# Fitting an antibody to a thioredoxin loop

A tyrosine sits in a loop just ahead of the Cys-Gly-Leu-Cys motif of our target, a thioredoxin family protein from Chitinimonas. The binder is an antibody Fv that meets this ring with both its heavy chain (HC) and its light chain (LC). Every structure and binding outcome here is a computed prediction, not a laboratory measurement.

Target sequence: MTERVLLTLFGREYCGLCQQMREELHLLAPDLNLDVIWFDIDDDDAVEARYTEMVPVLTGLGDEVICFYHLDRYKLEAYLARQSLG

Starting design: VH: QVKLVESGGGVVQPGRSLRLSCEASGFTFSSHAMHWVRQAPGKGLEWVAVISSSRGGTYYADSVKGRFTISRDNSKNTVFMQMDSLRAEDTAVYYCHRMKFGLDYTDDYWGQGTLVTVSS VL: DIQMTQSPSTLSASVGDRVTITCRASQFVYNNLAWYQQKPGKAPKLLIYKADILESGVPSRFSGSGSETHFTLTISSLQPDDVATYYCQEYVDDSFTFGQGTKVEIK

Co-folded model of the target and the binder:
């Protein structure tokens, strides 16, 4: 595996559910070769408006939503499989 | 070495205003959300408000919405609470609280509290 | 908002007894639950976070269990230093509701 897959995790810093997904991704990142960017939705009004009822939201390339509320490892691995085919 | 010091409490009449301050030291204040938690004499803890490190994320308990405003000044390492239209039920010790989170290696810290008494 | 209900409100036990305090959430909070100890005239002290993780420096006789909506704090062998009021708190999203508290006393 020669390239990391870039993902973005949207959430709020004080949100326990958001920090839980962040922790889970941190633990998985070495094995799945992930580079996860954290974005606090309270930092941007448009992003807040888009995701406020959905956080945490994990996205990939082109803002494709992979999962929200809870890490869905099946959906994550399916997304990663599609990236390696391209 | 983390230290949270509240001030601004006092005795006021119903309908009046007070402004609380909490000065922080011993950590990178601008990187942490901050909370206010209150406790009426002889009663339990009640969460009041949170402000994100960015200052854009503020949330309030229903009991204080529209009357209380949380704010922060990162250059002064201070979180504030402006309390308007005070009522007798707002009488409490008010704590400044930095809450522990998962990836965040910072520990849970509380100030010693400042007493607000609302009475005629 | 999420409502947090603790039971019992007051608990009286002997030194050495096993003490269990429960906390129930009106909505799923998963493992986003903390337990605090508060002694009179003092600020609260964190005991347990993520429902079952013991905070550094907290005696091992304290433990937490549960998930989703039902949680327990257990003191395996009650000591005089454990006389205090205990609170649960949820932190799942943008409310941070405390339970009403459980006062623990020695008989």
């Amino acid at each position: 595996m020669t390239e990391r897959v870039l993902l973005t995790l949207f959430g709020r810093e004080y949100c326990g559910l958001c920090q839980q997904m962040r922790e889970e991704l941190h633990l998985l990142a070495p094995d799945l070769n992930l580079d996860v960017i954290w974005f606090d939705i309270d930092d941007d009004d448009a992003v807040e408006a888009r995701y406020t009822e959905m956080v945490p939201v994990l996205t990939g390339l082109g803002d494709e939503v992979i999962c929200f509320y809870h890490l869905d490892r099946y959906k994550l691995e399916a997304y990663l499989a599609r990236q390696s085919l391209g | 070495q983390v230290k949270l010091v509240e001030s601004g409490g006092g005795v006021v009449q119903p309908g009046r205003s007070l402004r609380l301050s909490c000065e922080a030291s011993g950590f990178t204040f601008s990187s942490h959300a901050m909370h206010w938690v209150r406790q009426a004499p002889g009663k339990g803890l009640e969460w009041v408000a949170v402000i994100s490190s960015s200052r854009g994320g503020t949330y309030y308990a229903d009991s204080v919405k529209g009357r209380f405003t949380i704010s922060r000044d990162n250059s002064k390492n201070t979180v504030f609470m402006q309390m308007d239209s005070l009522r007798a039920e707002d009488t409490a010790v008010y704590y400044c609280h930095r809450m522990k989170f998962g990836l965040d290696y910072t520990d849970d810290y509380w100030g010693q509290g400042t007493l607000v008494t609302v009475s005629s | 908002d999420i409502q947090m209900t603790q039971s019992p409100s007051t608990l009286s036990a002997s030194v050495g007894d096993r003490v269990t305090i429960t906390c129930r959430a009106s909505q799923f909070v998963y493992n986003n639950l903390a337990w605090y100890q508060q002694k009179p005239g003092k600020a609260p002290k964190l005991l347990i976070y993520k429902a079952d993780i013991l905070e550094s420096g907290v005696p091992s006789r304290f433990s937490g269990s549960g998930s989703e909506t039902h949680f327990t704090l257990t003191i395996s062998s009650l000591q005089p230093d454990d006389v205090a009021t205990y609170y649960c708190q949820e932190y799942v999203d943008d409310s941070f509701t405390f339970g009403q508290g459980t006062k623990v006393e020695i008989k």

That tyrosine is Tyr14. Binder residues are marked HC or LC, and unmarked residues belong to the target. Numbering is sequential along each chain and follows no antibody scheme. Each trial modifies the incumbent, the best design so far, and only a predicted gain is carried forward.

## Trial 1: HC A33G/HC L103V/LC N31Y

Q: HC Ala33 rests against Glu13 and hydrogen-bonds to it through its own backbone. HC Leu103 lies on Arg22, Glu23 and His26, while LC Asn31 grazes Gln20. What happens when the first two shrink and the third grows?

A: The result is a predicted loss. The antibody can no longer be placed reliably, so there are no contacts to interpret and no single change to blame.

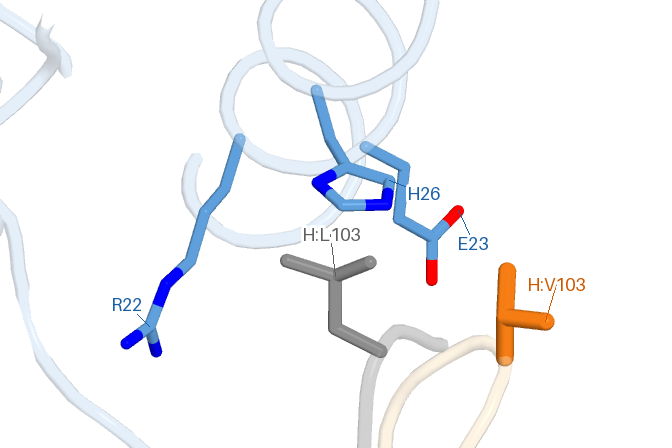
HC L103V near target Arg22, Glu23 and His26, with the old side chain gray, the new one orange and target residues blue. Each close-up shows one of several predicted models, with close polar atoms joined by dashes; a bond that most other predictions lack is treated as absent in the text.

## Trial 2: HC Y59P

Q: HC Tyr59, in CDR-H2, touches Tyr14 and Arg12 and hydrogen-bonds to the latter. How does proline fare there?

A: It brings a predicted gain, and this design becomes the incumbent. HC Pro59 stays against Tyr14 but gives up Arg12. Its compact, rigid ring may suit the space beside Tyr14, though the contacts alone do not explain the gain.

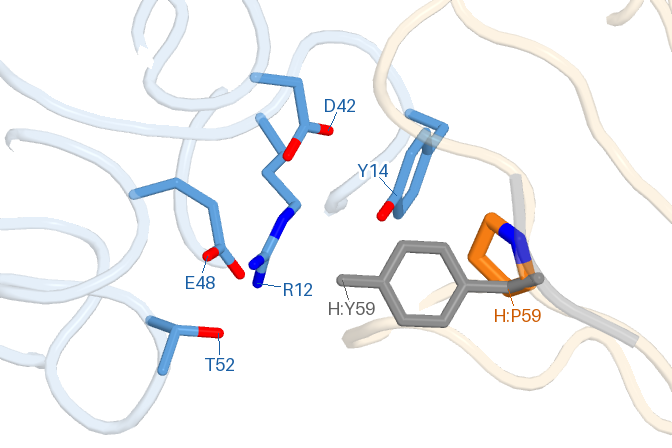
HC Y59P with target Arg12, Tyr14 and Asp42.

## Trial 3: HC G57K/HC P59I/HC L103Y

Q: HC Gly57 skims Tyr14 and Asp42, HC Pro59 touches Tyr14, and HC Leu103 covers Arg22, Glu23 and His26. What if all three grow?

A: Together they produce a predicted loss. HC Lys57 meets Asp42 and forms a salt bridge with Glu48, and HC Ile59 holds on to Tyr14. HC Tyr103 touches Arg22 and hydrogen-bonds to Gln19 and His26. The lysine also lands near the positive Arg12, so repulsion may offset the new bonds, but the trial cannot separate the changes.

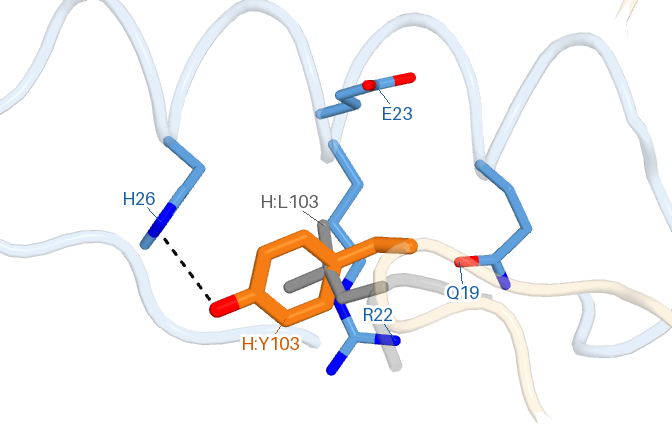
HC L103Y with target Gln19, Arg22, Glu23 and His26.

## Trial 4: HC V50W

Q: HC Val50, in CDR-H2, sits against Tyr14. What does tryptophan do in its place?

A: It causes a large predicted loss and leaves no trustworthy model of the complex. The bulky indole probably takes up room that Tyr14 needs.

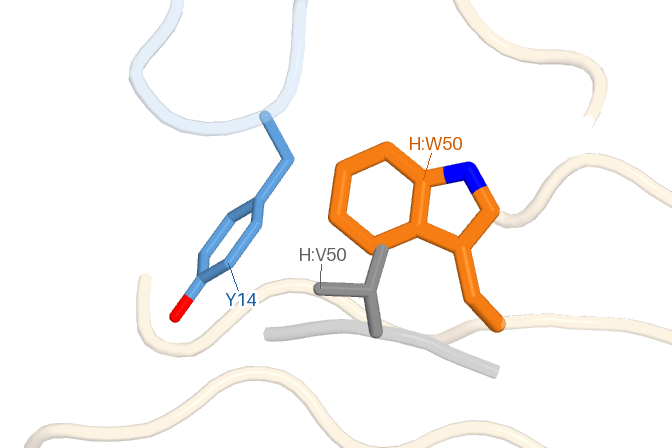
HC V50W beside target Tyr14.

## Trial 5: LC F96Y

Q: LC Phe96 meets Tyr14 from CDR-L3. What is the effect of adding a hydroxyl to the binder's ring?

A: A large predicted loss follows, and the antibody's position again becomes uncertain. A buried hydroxyl needs both space and a hydrogen-bond partner, and this one may find neither.

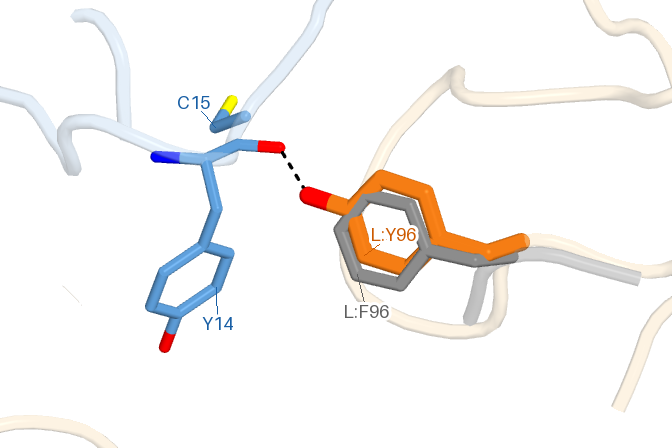
LC F96Y with target Tyr14 and Cys15.

## Trial 6: HC L103I

Q: HC Leu103 reaches from CDR-H3 to Arg22, Glu23 and His26. How does its isomer, isoleucine, compare?

A: The prediction is essentially unchanged, so leucine stays. HC Ile103 retains Arg22 and His26 while letting go of Glu23, which suggests that the exact fit here matters little.

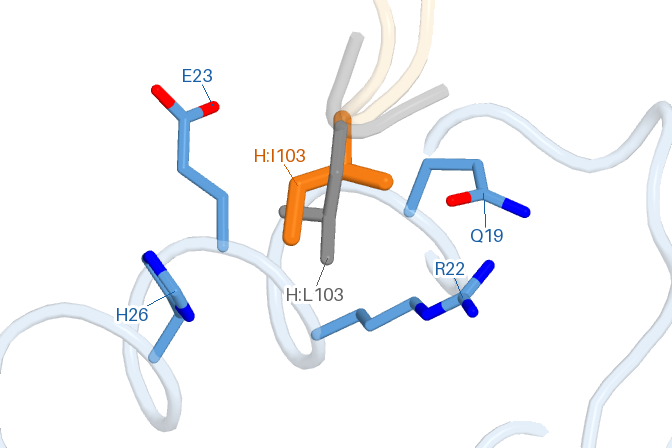
HC L103I with target Arg22, Glu23 and His26.

## Trial 7: HC F101Y/LC N32S/LC D93L

Q: HC Phe101 touches Tyr14 and Gly16, LC Asn32 rests on Gly16, and LC Asp93 only brushes Tyr14, Cys15 and Gly16. What comes of replacing them together?

A: The trio yields a predicted gain and joins the incumbent. HC Tyr101 lies against Tyr14 and Gln19 and hydrogen-bonds to the Tyr14 backbone. LC Ser32 makes only faint contact, while LC Leu93 settles on Leu17. Trading a charge for a nonpolar side chain beside a leucine plausibly helps, as may the new bond, but the credit belongs to the set.

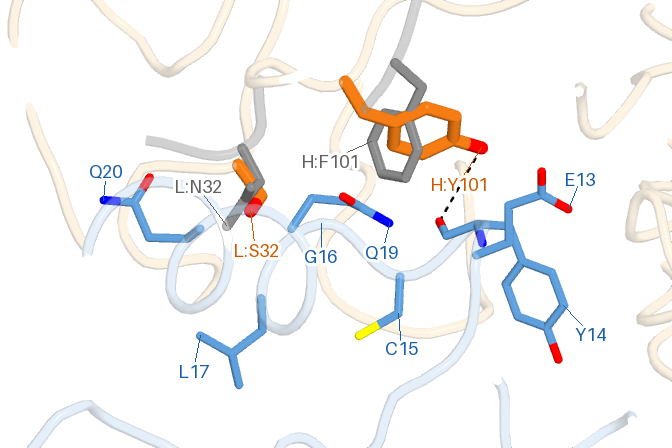
HC F101Y/LC N32S with target Tyr14, Gly16, Leu17 and Gln19.

## Trial 8: HC S52A/HC L103Q/LC Y91W

Q: HC Ser52 touches Tyr14, and HC Leu103 now contacts Glu23 and His26. LC Tyr91 lies on Gly16, their backbones joined by a hydrogen bond. How do alanine, glutamine and tryptophan perform?

A: They give a large predicted loss. HC Ala52 keeps Tyr14, but HC Gln103 finds no lasting partner, and LC Trp91 retains only the backbone bond. HC Tyr101 also loses its Tyr14 bond and its Gln19 contact. The tryptophan may disturb the close fit around Gly16, although the other changes could contribute.

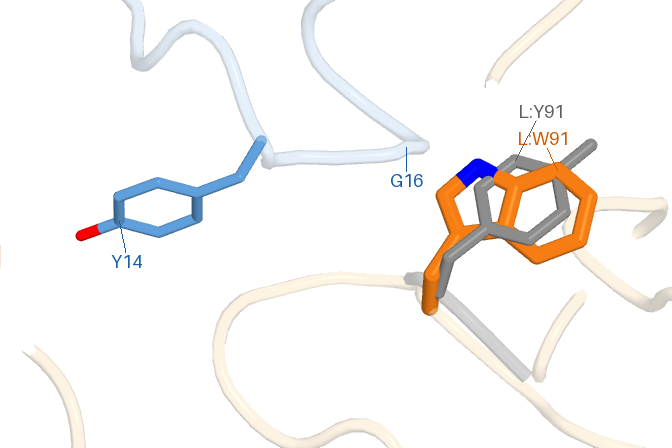
LC Y91W with target Tyr14 and Gly16.

## Trial 9: HC S53R

Q: HC Ser53, in CDR-H2, hydrogen-bonds to Glu13 through both backbone and side chain. What happens with arginine?

A: This is a predicted gain, and the change is kept. HC Arg53 trades those bonds for a salt bridge with Asp43, and HC Ser54 picks up a bond to the Asp42 backbone. Farther away, the HC Leu103 backbone bonds to Glu23, while HC Tyr101 gains contact with Glu13 and loses its Tyr14 bond. A long, positive side chain likely suits this acidic patch.

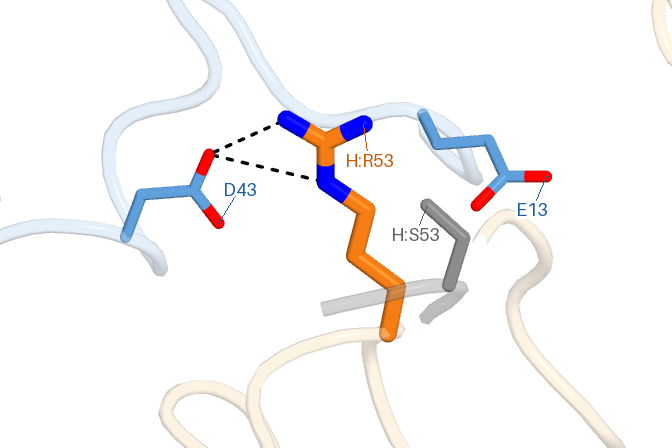
HC S53R with target Glu13 and Asp43.

## Trial 10: HC L103Y

Q: HC Leu103 now engages the target through its backbone bond to Glu23. What does tyrosine do here on its own?

A: The prediction stays about level, and the incumbent stands. HC Tyr103 spreads over Gln19, Arg22, Glu23 and His26, but the backbone bond goes. LC Lys50 also loses its Gln20 bond and its packing against Glu23, so the additions and losses may cancel.

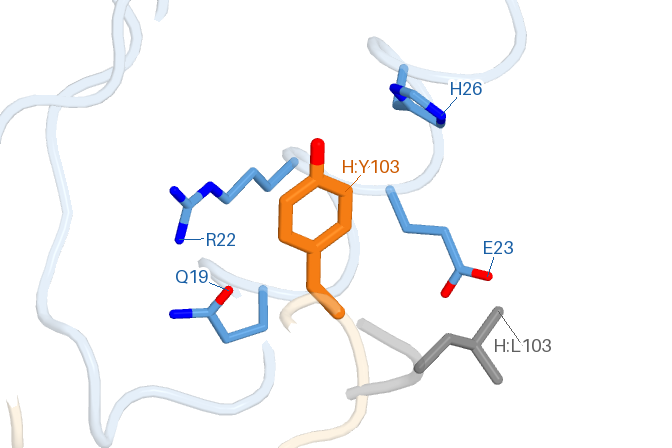
HC L103Y with target Gln19, Arg22, Glu23 and His26, the old binder overlaid on the new pose.

## Trial 11: HC Y101W

Q: HC Tyr101, in CDR-H3, rests against Glu13 and Tyr14. How does a larger aromatic side chain fare?

A: Tryptophan brings a predicted loss. It keeps Glu13 but leaves Tyr14, and the bonds from HC Leu103 to Glu23 and from LC Lys50 to Gln20 disappear. Its bulk may nudge the neighboring loops out of place.

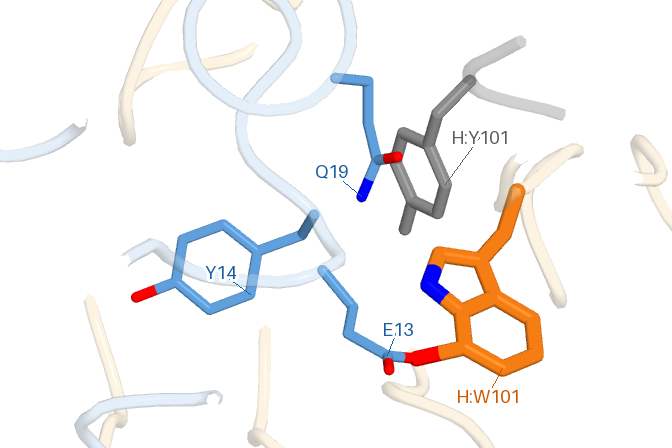
HC Y101W with target Glu13, Tyr14 and Gln19.

## Trial 12: HC Y101I

Q: Suppose HC Tyr101, still against Glu13 and Tyr14, becomes isoleucine instead. What then?

A: There is no clear predicted difference, so tyrosine remains. HC Ile101 touches Gln19 in place of Glu13 and Tyr14. Since it gives up Tyr14 at no evident cost, size is a likelier explanation for the tryptophan result than that missing contact.

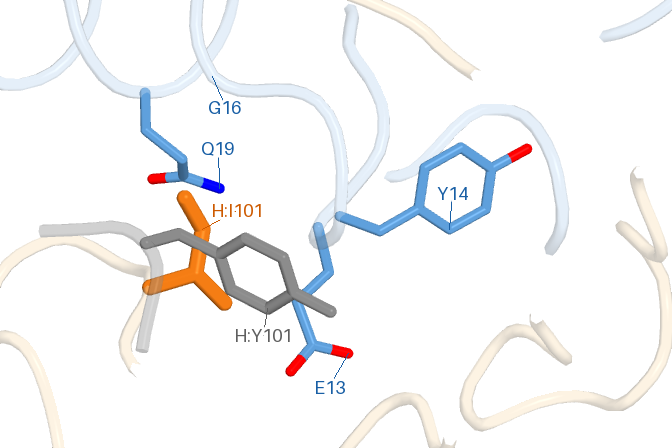
HC Y101I with target Glu13, Tyr14, Gly16 and Gln19.

## Trial 13: HC A33Y/LC Y30D/LC S32R

Q: The HC Ala33 backbone bonds to Glu13. In CDR-L1, LC Tyr30 lies across Leu17 and His70 and hydrogen-bonds to the histidine, while LC Ser32 touches Gly16. What follows from changing all three?

A: The outcome is a large predicted loss. HC Tyr33 touches Tyr14 and bonds to Asp40 and the Glu13 backbone. LC Arg32 bonds to Gly16 and Gln20 and forms a salt bridge with Glu23. LC Asp30, however, abandons His70 and scarcely reaches Leu17, and hydrogen bonds elsewhere break, including HC Ser54 to Asp43. Losing the aromatic cover on Leu17, or crowding by the larger residues, may outweigh the new contacts.

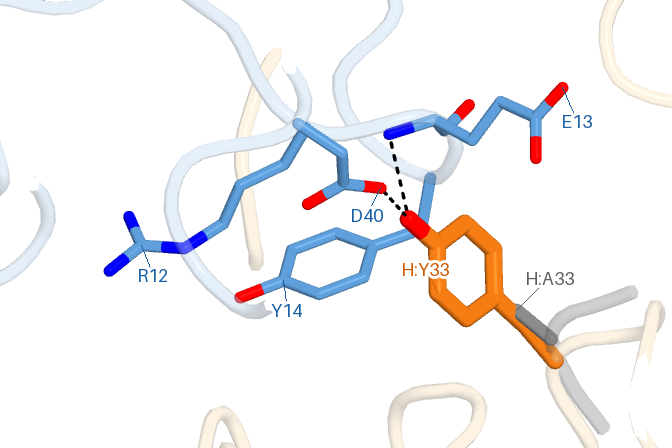
HC A33Y with target Arg12, Glu13, Tyr14 and Asp40.

## Trial 14: HC G57L/LC Y30R/LC S32Y

Q: HC Gly57 lightly contacts Tyr14 and Asp42, LC Tyr30 holds Leu17 and His70, and LC Ser32 sits on Gly16. How do leucine, arginine and tyrosine compare?

A: They lead to a large predicted loss, with no dependable placement to inspect. As in trial 13, LC Tyr30 is removed and LC Ser32 enlarged, which casts suspicion on both moves without isolating either.

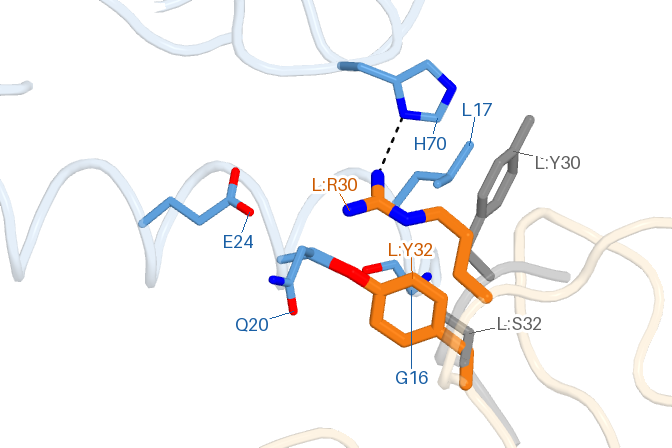
LC Y30R/LC S32Y with target Gly16, Leu17, Gln20 and His70.

## Trial 15: HC G56V

Q: HC Gly56, in CDR-H2, just reaches Asp42. What does a branched side chain do there?

A: Valine gives a predicted loss. It makes fuller contact with Asp42, but HC Ser54 loses its bond to Asp43 and LC Lys50 its bond to Gln20. Glycine may allow a loop shape that valine resists.

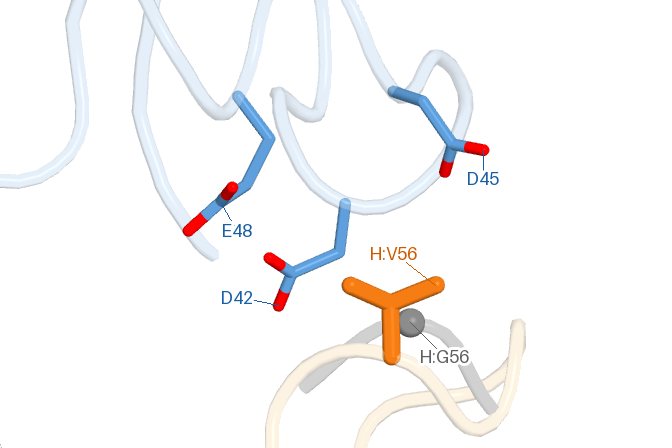
HC G56V with target Asp42, Asp45 and Glu48.

## The resulting design

The best design comes from trial 9 and carries HC S53R/HC Y59P/HC F101Y/LC N32S/LC D93L. It shows a large predicted gain over the start, and its interface is modelled with confidence.

Final design: VH: QVKLVESGGGVVQPGRSLRLSCEASGFTFSSHAMHWVRQAPGKGLEWVAVISRSRGGTPYADSVKGRFTISRDNSKNTVFMQMDSLRAEDTAVYYCHRMKYGLDYTDDYWGQGTLVTVSS VL: DIQMTQSPSTLSASVGDRVTITCRASQFVYNSLAWYQQKPGKAPKLLIYKADILESGVPSRFSGSGSETHFTLTISSLQPDDVATYYCQEYVLDSFTFGQGTKVEIK

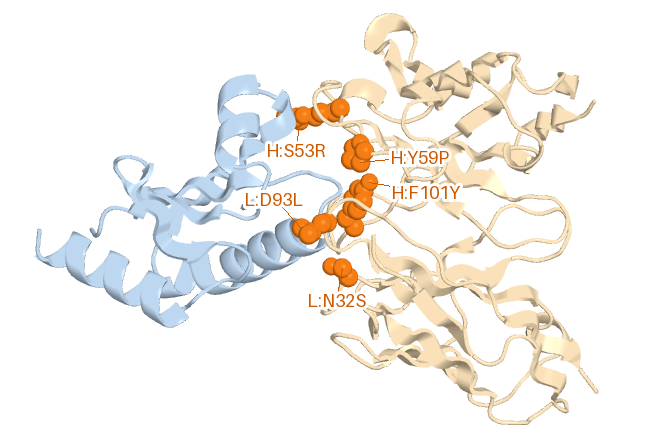
The whole final complex, with the target pale blue, the binder pale orange and side chains that differ from the start as orange spheres.

## What this target wants

Around Tyr14, the predictions favor a closely fitted nonpolar lining of HC Val50, HC Pro59 and LC Phe96. Avoid tryptophan in place of the valine, or even tyrosine in place of the phenylalanine.

At Gly16 and Leu17, LC Tyr91 and LC Val92 supply backbone hydrogen bonds. The favored design surrounds these with an aromatic LC Tyr30, a small LC Ser32 and a nonpolar LC Leu93, though the evidence for those three comes from grouped changes. Nearby, the positive LC Lys50 pairs with Glu23.

At the acidic Asp42 and Asp43, the predictions favor a positive HC Arg53, alongside a hydrogen-bonding HC Ser54 and a flexible HC Gly56. CDR-H3 is more forgiving: isoleucine can stand in for HC Tyr101, though tryptophan is disfavored, and isoleucine or tyrosine can replace HC Leu103. Across the site, the predictions favor matching charge and preserving the close fit over adding bulk simply to make more contacts.